The target is a bacterial GTP cyclohydrolase.

Target sequence: MFIISLTYKTSLENVERFIPEHNDFLEKHYQSGNFIASGRKEPRTGGIILADAISKKEVEEIIQEDPFYIHQVADYTITEFIPSKYNEHFKFFIKNL

Starting minibinder: SSEAEQRAYQELRGLGYMLQTGKLSKAEVRSKFTAALLEAKKRGIITQEQVDENLAIMEEMIAAVN

The predicted pose of the binder on its target:
């Protein structure tokens, strides 16, 4: 399972310009089952995407589709973790238990 | 777990999102996922036991969506 951390490197005004296209990108990957949850950081320095894809390479390829990547709005970091504890309803998002 | 099992699980997660957001009905989710599992079985990728296991997971997911 992957945490994708976005850190904005442009003004929030510029971020706002690309939010509609970024939301279309998110919708695509929710419908494909790649994305589990996403949201803004508090304070609003960026965002987080919780994803479960076949590999880190696939996550890197998905990131390249993001309008925030294409327009150099954000920098990205990828952390992989293995869920060892989780709430009952979260089980539907966890592979290979 | 095979790559085919991982892709089936990803497909079910996407179908669950579309159920939750009202893009698909429960009946449509059942139909789409069952067809995908039976096609994978026909191609020899999964067994009947794996079809039955994945259908049980699907029913638990559908029941969790109100």
């Amino acid at each position: 399972m992957f945490i994708i951390s976005l850190t904005y490197k442009t003004s929030l005004e510029n971020v706002e310009r690309f939010i509609p296209e970024h939301n279309d990108f998110l919708e695509k990957h929710y419908q494909s089952g790649n994305f589990i949850a996403s949201g803004r950081k508090e304070p609003r320095t960026g965002g987080i995407i919780l994803a479960d894809a076949i590999s880190k390479k696939e996550v890197e390829e998905i990131i390249q589709e993001d309008p925030f990547y294409i327009h150099q709005v954000a920098d990205y970091t990828i952390t992989e973790f293995i869920p060892s504890k989780y709430n009952e309803h979260f089980k539907f998002f966890i592979k290979n238990l | 777990s095979s790559e085919a099992e991982q892709r089936a699980y990803q497909e079910l997660r996407g179908l669950g999102y579309m159920l939750q957001t009202g893009k698909l009905s429960k009946a449509e989710v059942r139909s789409k996922f069952t067809a995908a599992l039976l096609e994978a079985k026909k191609r020899g990728i999964i067994t009947q036991e794996q079809v039955d296991e994945n259908l049980a997971i699907m029913e638990e997911m559908i029941a969790a969506v109100n």

All structures and binding effects described here come from computation, not from measurement.

## Design 1: Q10R, M18R

With Q10R and M18R, the binder is predicted to bind about as strongly as the starting design. Both sit in its first helix. Gln10 hydrogen-bonds to the backbone of target Asp52 and touches Lys95, whereas Arg10 rests against Asp52 and forms a salt bridge with target Glu58. Arg18 lies on target Gln31, as the methionine does. The exchanged contacts may roughly cancel, and the starting design remains the running best.

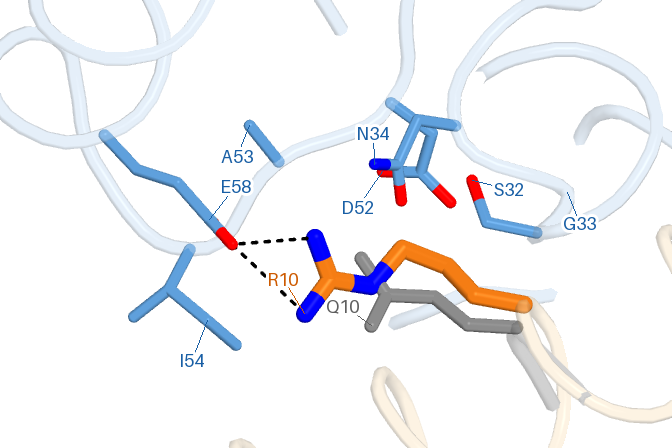
Q10R near target Asp52 and Glu58, with the old side chain in gray, the new one in orange and target residues in blue. The close-ups each come from a single predicted structure, whose polar contacts are dashed; the text goes by what most predictions agree on, which may be fewer bonds.

## Design 2: Q10F, R13W

Next come Q10F and R13W, and predicted binding worsens sharply. The variant has no reliable placement on the target, so only the old contacts offer clues. Binder Arg13 forms a salt bridge with target Asp52 and hydrogen-bonds to the backbones of Gly33 and Asp52. Tryptophan lacks arginine's charge and most of its hydrogen-bond donors, a plausible cause, though the bulky Phe10 could also contribute.

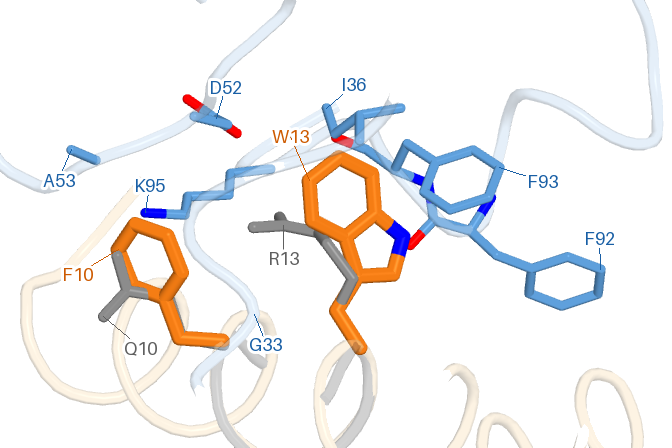
R13W and Q10F, laid onto the earlier design's pose, near target Gly33, Asp52 and Phe93.

## Design 3: I57F, A64L

If the binder takes on I57F and A64L, its engagement with the target is expected to improve. In its third helix, Ile57 and Ala64 only graze target Phe92. The larger Phe57 settles against target Lys91 and Phe92, while Leu64 meets His89 and Phe92.

Burying more of that aromatic ring probably outweighs the losses at binder Tyr9, which gives up its own Phe92 contact and some backbone hydrogen bonds. Both mutations carry forward in the new running best.

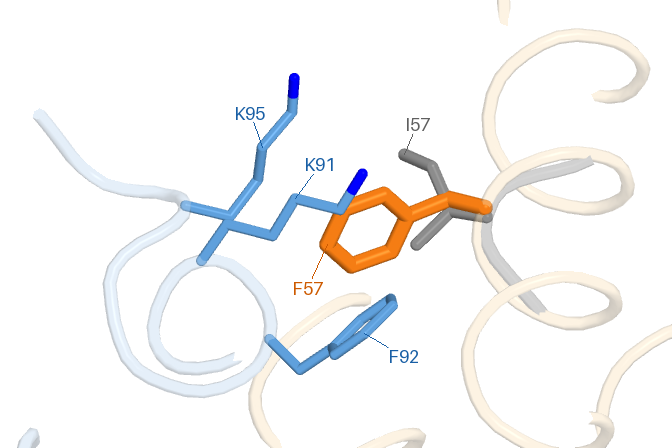
I57F beside target Lys91, Phe92 and Lys95.

## Design 4: R13M, F57L, L64D

Engineered into the running best, R13M, F57L and L64D greatly loosen predicted binding, and no dependable bound structure emerges. Methionine cannot reproduce Arg13's salt bridge with target Asp52. Leu57 offers target Phe92 less surface, and Asp64 puts a charge where leucine covers that ring. Any of these could hurt, and their effects cannot be separated here.

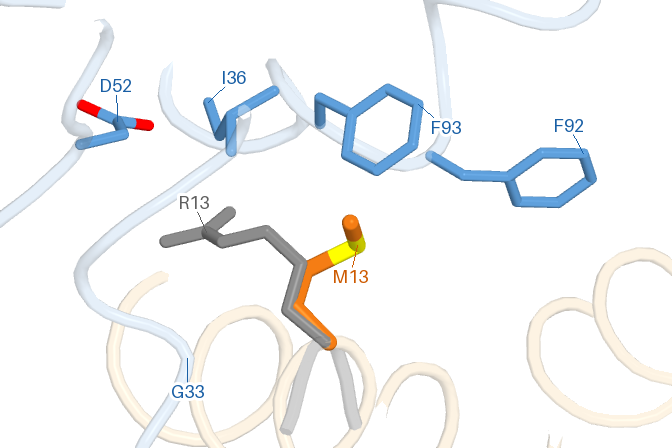
R13M, laid onto the earlier design's pose, near target Gly33, Asp52 and Phe93.

## Design 5: M18S, K23Y

As for M18S and K23Y, the modelled binder holds the target more loosely. The short Ser18 hardly reaches target Gln31, which Met18 lies against. In the loop after the binder's first helix, Tyr23 replaces lysine's salt bridge to target Glu27 with a hydrogen bond. Reduced packing, the missing charge pair or both may explain the drop, despite a new contact between binder Arg13 and target Ile36.

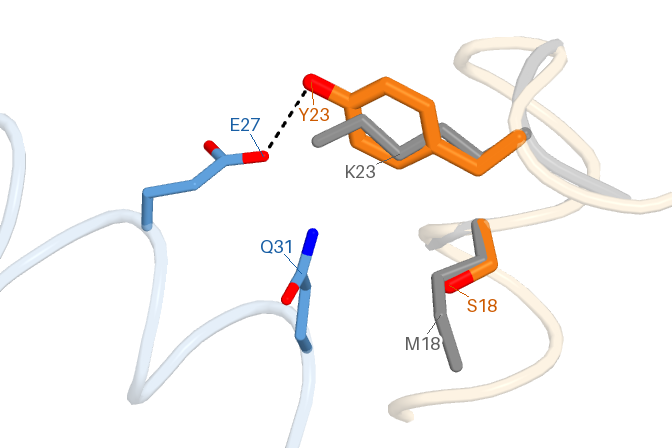
K23Y and M18S with target Glu27 and Gln31.

## Design 6: S1E, F57W

For S1E and F57W, the computed verdict is a loss. The binder's first residue makes no lasting target contact as either serine or glutamate, and Trp57 touches target Lys91 and Phe92 just as Phe57 does. The contacts therefore don't explain the result. The larger ring may fit less comfortably, but an effect of S1E cannot be excluded.

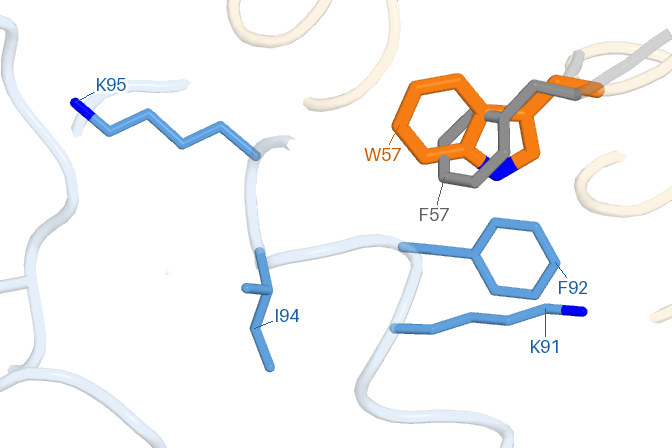
F57W beside target Lys91 and Phe92.

## Design 7: Q10I, G16Y

Carrying Q10I and G16Y, the binder is predicted to bind more strongly than the running best. Gln10, which at this stage hydrogen-bonds to target Asn34, gives way to an isoleucine nestled against the target's loop residues Gly33, Asn34 and Ala53. Tyr16 brushes target Phe93, where glycine offers no steady contact, and binder Phe57 loses touch with target Lys91.

Added nonpolar packing may help, and replacing a flexible glycine generally steadies a helix. The pair joins the running best.

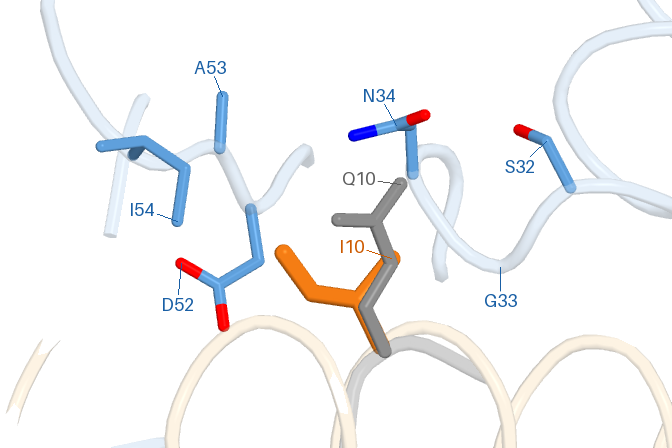
Q10I among target Gly33, Asn34 and Ala53.

## Design 8: I10Y, M18Q

The mutations here are I10Y and M18Q, and predicted binding worsens. Tyr10 leaves target Gly33 and Asn34 to lie along Asp52, Ala53 and Ile54, hydrogen-bonding to the Ala53 backbone. Gln18 retains little of methionine's contact with target Gln31. The new hydrogen bond apparently fails to repay what is lost at one or both positions.

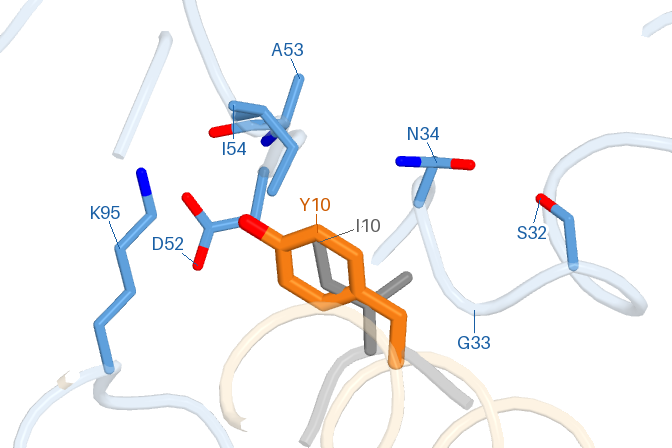
I10Y with target Gly33, Asn34, Asp52, Ala53 and Ile54.

## Design 9: Q6R, A56R

Give the binder Q6R and A56R, and its hold on the target is expected to stay about the same. Arg6 keeps glutamine's hydrogen bond to the target's Ala53 backbone and its contact with Ile54, while trading contact with Lys95 for a salt bridge to Asp52. Binder position 56 stays off the interface.

Surface salt bridges often add little because water already accommodates both charges, which may apply here. The running best is unchanged.

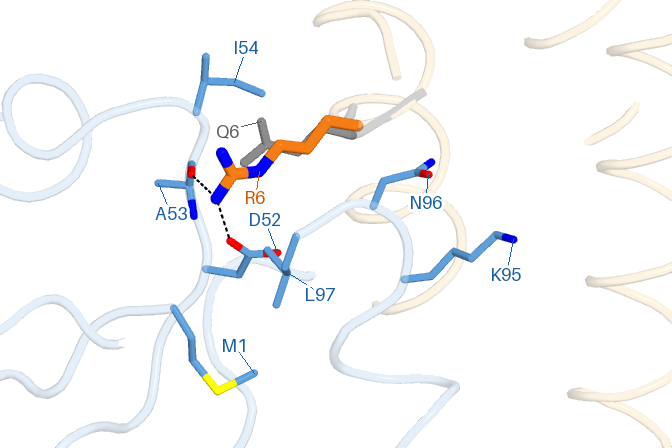
Q6R near target Asp52, Ala53, Ile54 and Lys95.

## Design 10: E3W, F57I

Built into the running best, E3W and F57I weaken modelled binding severely. Trp3 still touches target Ile54, as Glu3 does, and Ile57 still touches target Phe92, though binder Gln6 loses its contact with Ile54.

These modest shifts don't account for so large a drop. Isoleucine may cover Phe92 less well than an aromatic ring, or tryptophan may crowd its neighbours in the first helix.

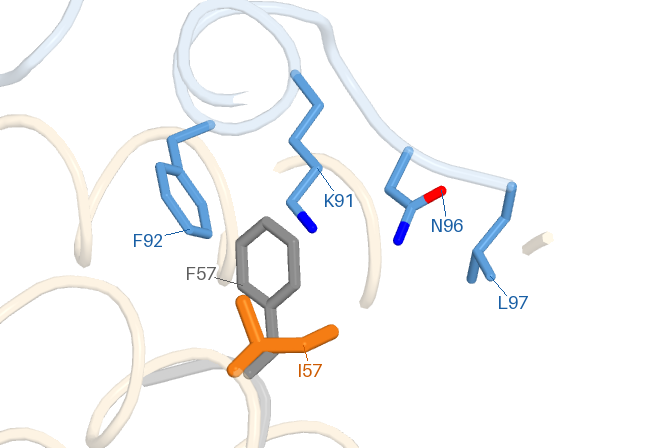
F57I beside target Lys91 and Phe92.

## Design 11: Q6R, I10K

Turning to Q6R and I10K, the binder is predicted to bind much like the running best. Arg6 keeps the hydrogen bond to target Ala53 but touches Asn96 instead of Ile54 and Lys95. Lys10 retains isoleucine's contact with target Gly33, hydrogen-bonds to Asn34 and pairs with Glu58.

Meanwhile, binder Arg7 loses its own salt bridge to Glu58, so the new pairing may simply replace the old. Neither mutation is kept.

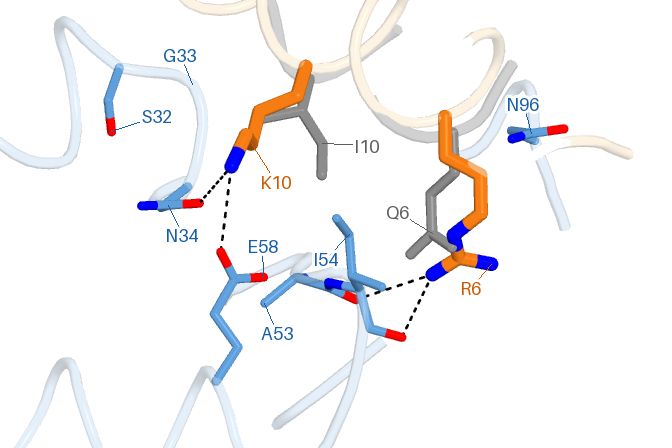
I10K and Q6R near target Asn34, Ala53, Glu58 and Asn96.

## Design 12: Y9D, M61W

On Y9D and M61W, the prediction is neutral. Tyr9 rests on target Lys95, whereas Asp9 hydrogen-bonds to the backbone of Asn96, and binder Gln6 gains a hydrogen bond to target Asp52. Trp61 covers target Phe92 and Phe93, as methionine does. Both binder positions seem to allow some variation, unless opposing effects cancel. The running best stays as it is.

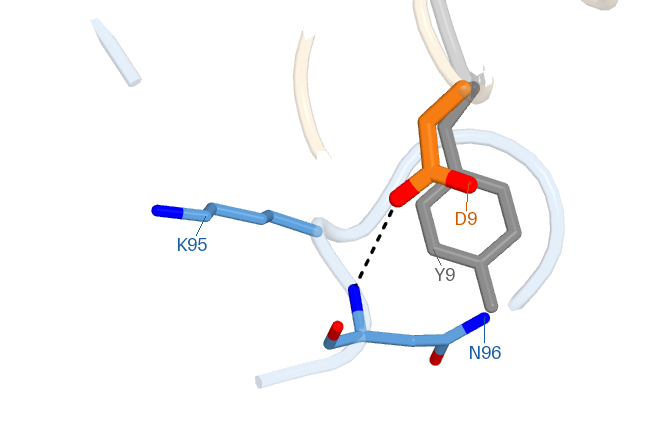
Y9D with target Lys95 and Asn96.

## Design 13: E11N, K23V, E60F

If the binder acquires E11N, K23V and E60F, its predicted engagement suffers. Position 11 only skims target Ser32 either way. Val23 gives up lysine's salt bridge to target Glu27, and Phe60 loses both glutamate's salt bridge to target Lys91 and its contact with Phe92.

The missing charge pairs are the likeliest cause. Notably, placing an aromatic residue near the target's Phe92 does not ensure that the rings meet.

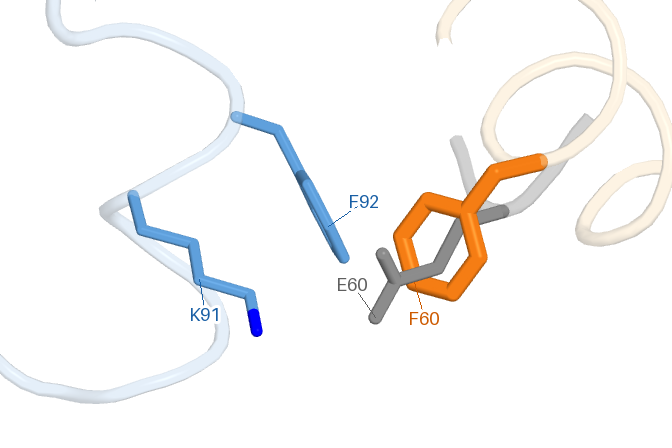
E60F near target Lys91 and Phe92.

## Design 14: E3A, E60D, M61L

Introduced together, E3A, E60D and M61L loosen computed binding. Each shortens a binder side chain. Ala3 scarcely reaches target Ile54, and Leu61 keeps target Phe92 but loses Phe93. Asp60 has glutamate's charge, yet no longer engages target Lys91 or Phe92. Reach appears to matter even in conservative substitutions, although the blame cannot be assigned to any single one.

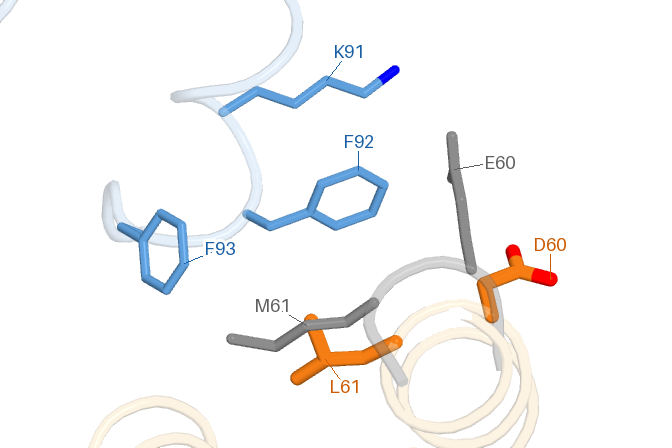
M61L and E60D with target Lys91, Phe92 and Phe93.

## Design 15: E11Y, K41E, D52E

As for E11Y, K41E and D52E, the modelled binder grips the target more tightly. Tyr11, like the glutamate it replaces, makes only glancing contact with target Ser32. Binder positions 41 and 52, in the second and third helices, have no steady target contact before or after.

The contacts leave this gain unexplained, though altered charge balance or helix stability could contribute. All three mutations enter the running best.

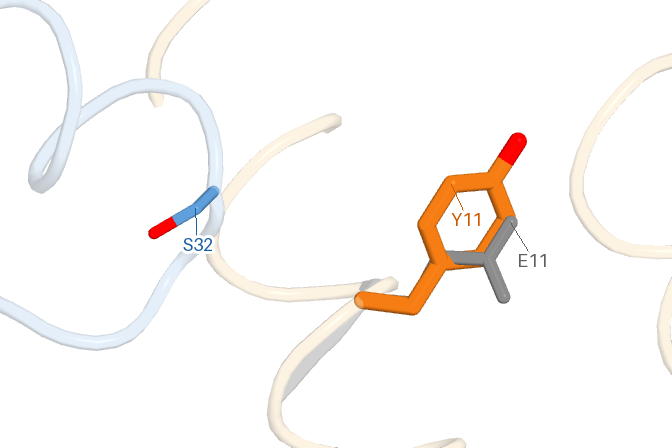
E11Y beside target Ser32.

## Design 16: Y11N, Y17H, M61W

This design tests Y11N, Y17H and M61W, and predicted binding declines. Asn11 remains at the fringe of target Ser32. His17 preserves tyrosine's hydrogen bond to target Glu27 and its packing against Glu27, Tyr30 and Gln31, and Trp61 still meets target Phe92 and Phe93.

The contacts offer no clear cause. Because M61W also appears in the neutral design 12, suspicion leans toward binder positions 11 and 17.

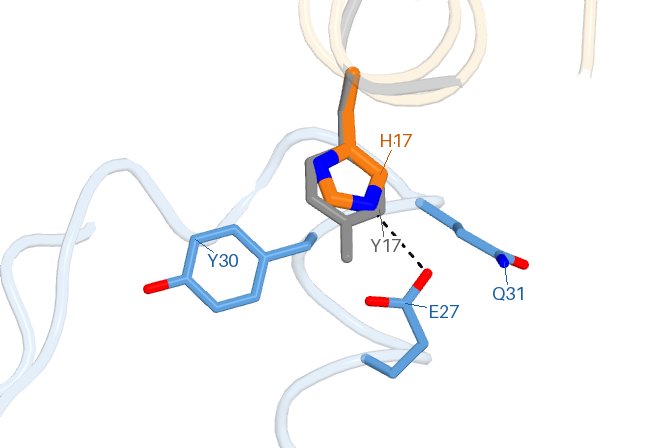
Y17H with target Glu27, Tyr30 and Gln31.

## Design 17: E5I, M18R, L55I

Should the binder take on E5I, M18R and L55I, its engagement is expected to strengthen. Ile5 drops glutamate's faint contact with target Asn96, Arg18 takes methionine's place against target Gln31, and binder position 55 remains away from the target.

No new contact explains the gain. M18R is also part of the neutral design 1, so the benefit may come from the isoleucines or depend on the surrounding sequence. This becomes the running best.

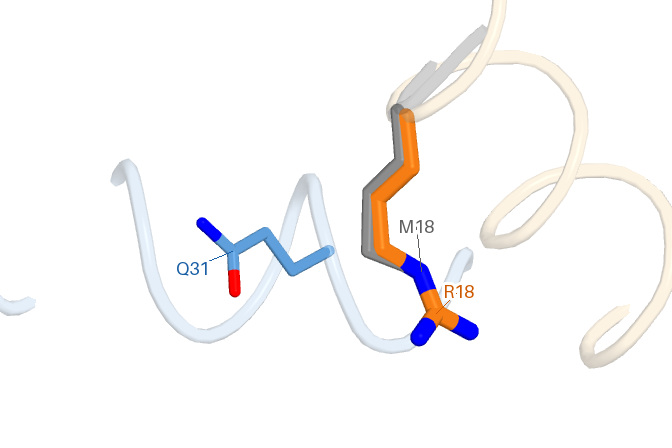
M18R beside target Gln31.

## Design 18: R7A, L64K

For R7A and L64K, the computed verdict is a heavy loss, with no trustworthy bound arrangement. In the running best, Arg7 leans on target Ile54 and pairs with Glu58, and alanine lacks the length and charge to do likewise. Lys64 brings a charge to where leucine covers target Phe92. Design 4 also fares badly with a charge at position 64, but neither design isolates that change.

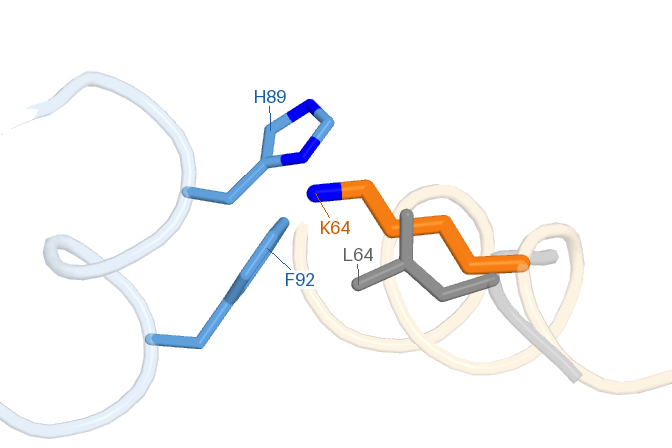
L64K, laid onto the earlier design's pose, near target His89 and Phe92.

## What the predictions favor

The best design overall is design 17, predicted to bind far better than the start, with a confidently modelled interface. It carries E5I, Q10I, E11Y, G16Y, M18R, K41E, D52E, L55I, I57F and A64L.

Final sequence: SSEAIQRAYIYLRGLYYRLQTGKLSKAEVRSKFTAALLEAEKRGIITQEQVEENIAFMEEMIALVN

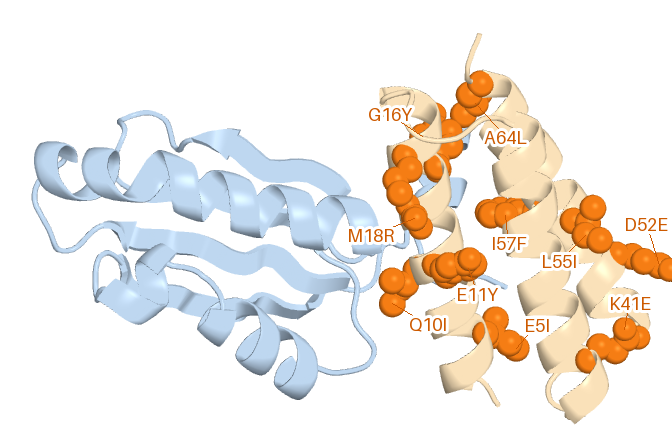
The final complex, with the target in pale blue, the binder in pale orange and side chains that differ from the start as orange spheres.

Every design changes several residues at once, so preferences at single positions are inferences. The clearest is for nonpolar cover over the target's Phe92 and Phe93. Binder Phe57, Met61 and Leu64 gather around Phe92, while Met61 and Tyr16 reach Phe93. The predictions favor phenylalanine at 57, leucine at 64 and a side chain at 61 long enough to span both rings.

Around that patch, they favor long, complementary charges: binder Arg13 with target Asp52, Arg7 with Glu58, Lys23 with Glu27, and Glu60 with Lys91.

Along the binder's first helix, Glu3 and Gln6 lie against target Ile54, Tyr17 engages target Glu27, Tyr30 and Gln31, and either methionine or arginine at 18 reaches Gln31. Isoleucine suits binder position 10 and lysine appears tolerated, whereas aromatic rings there occur only in designs predicted to be weaker.

The predictions argue against removing or shortening the paired charges, placing a charge at position 64, or resizing Phe57. They show no clear reward for new salt bridges at positions 6 and 10, and favor keeping the existing ones while packing closely around the target's two phenylalanines.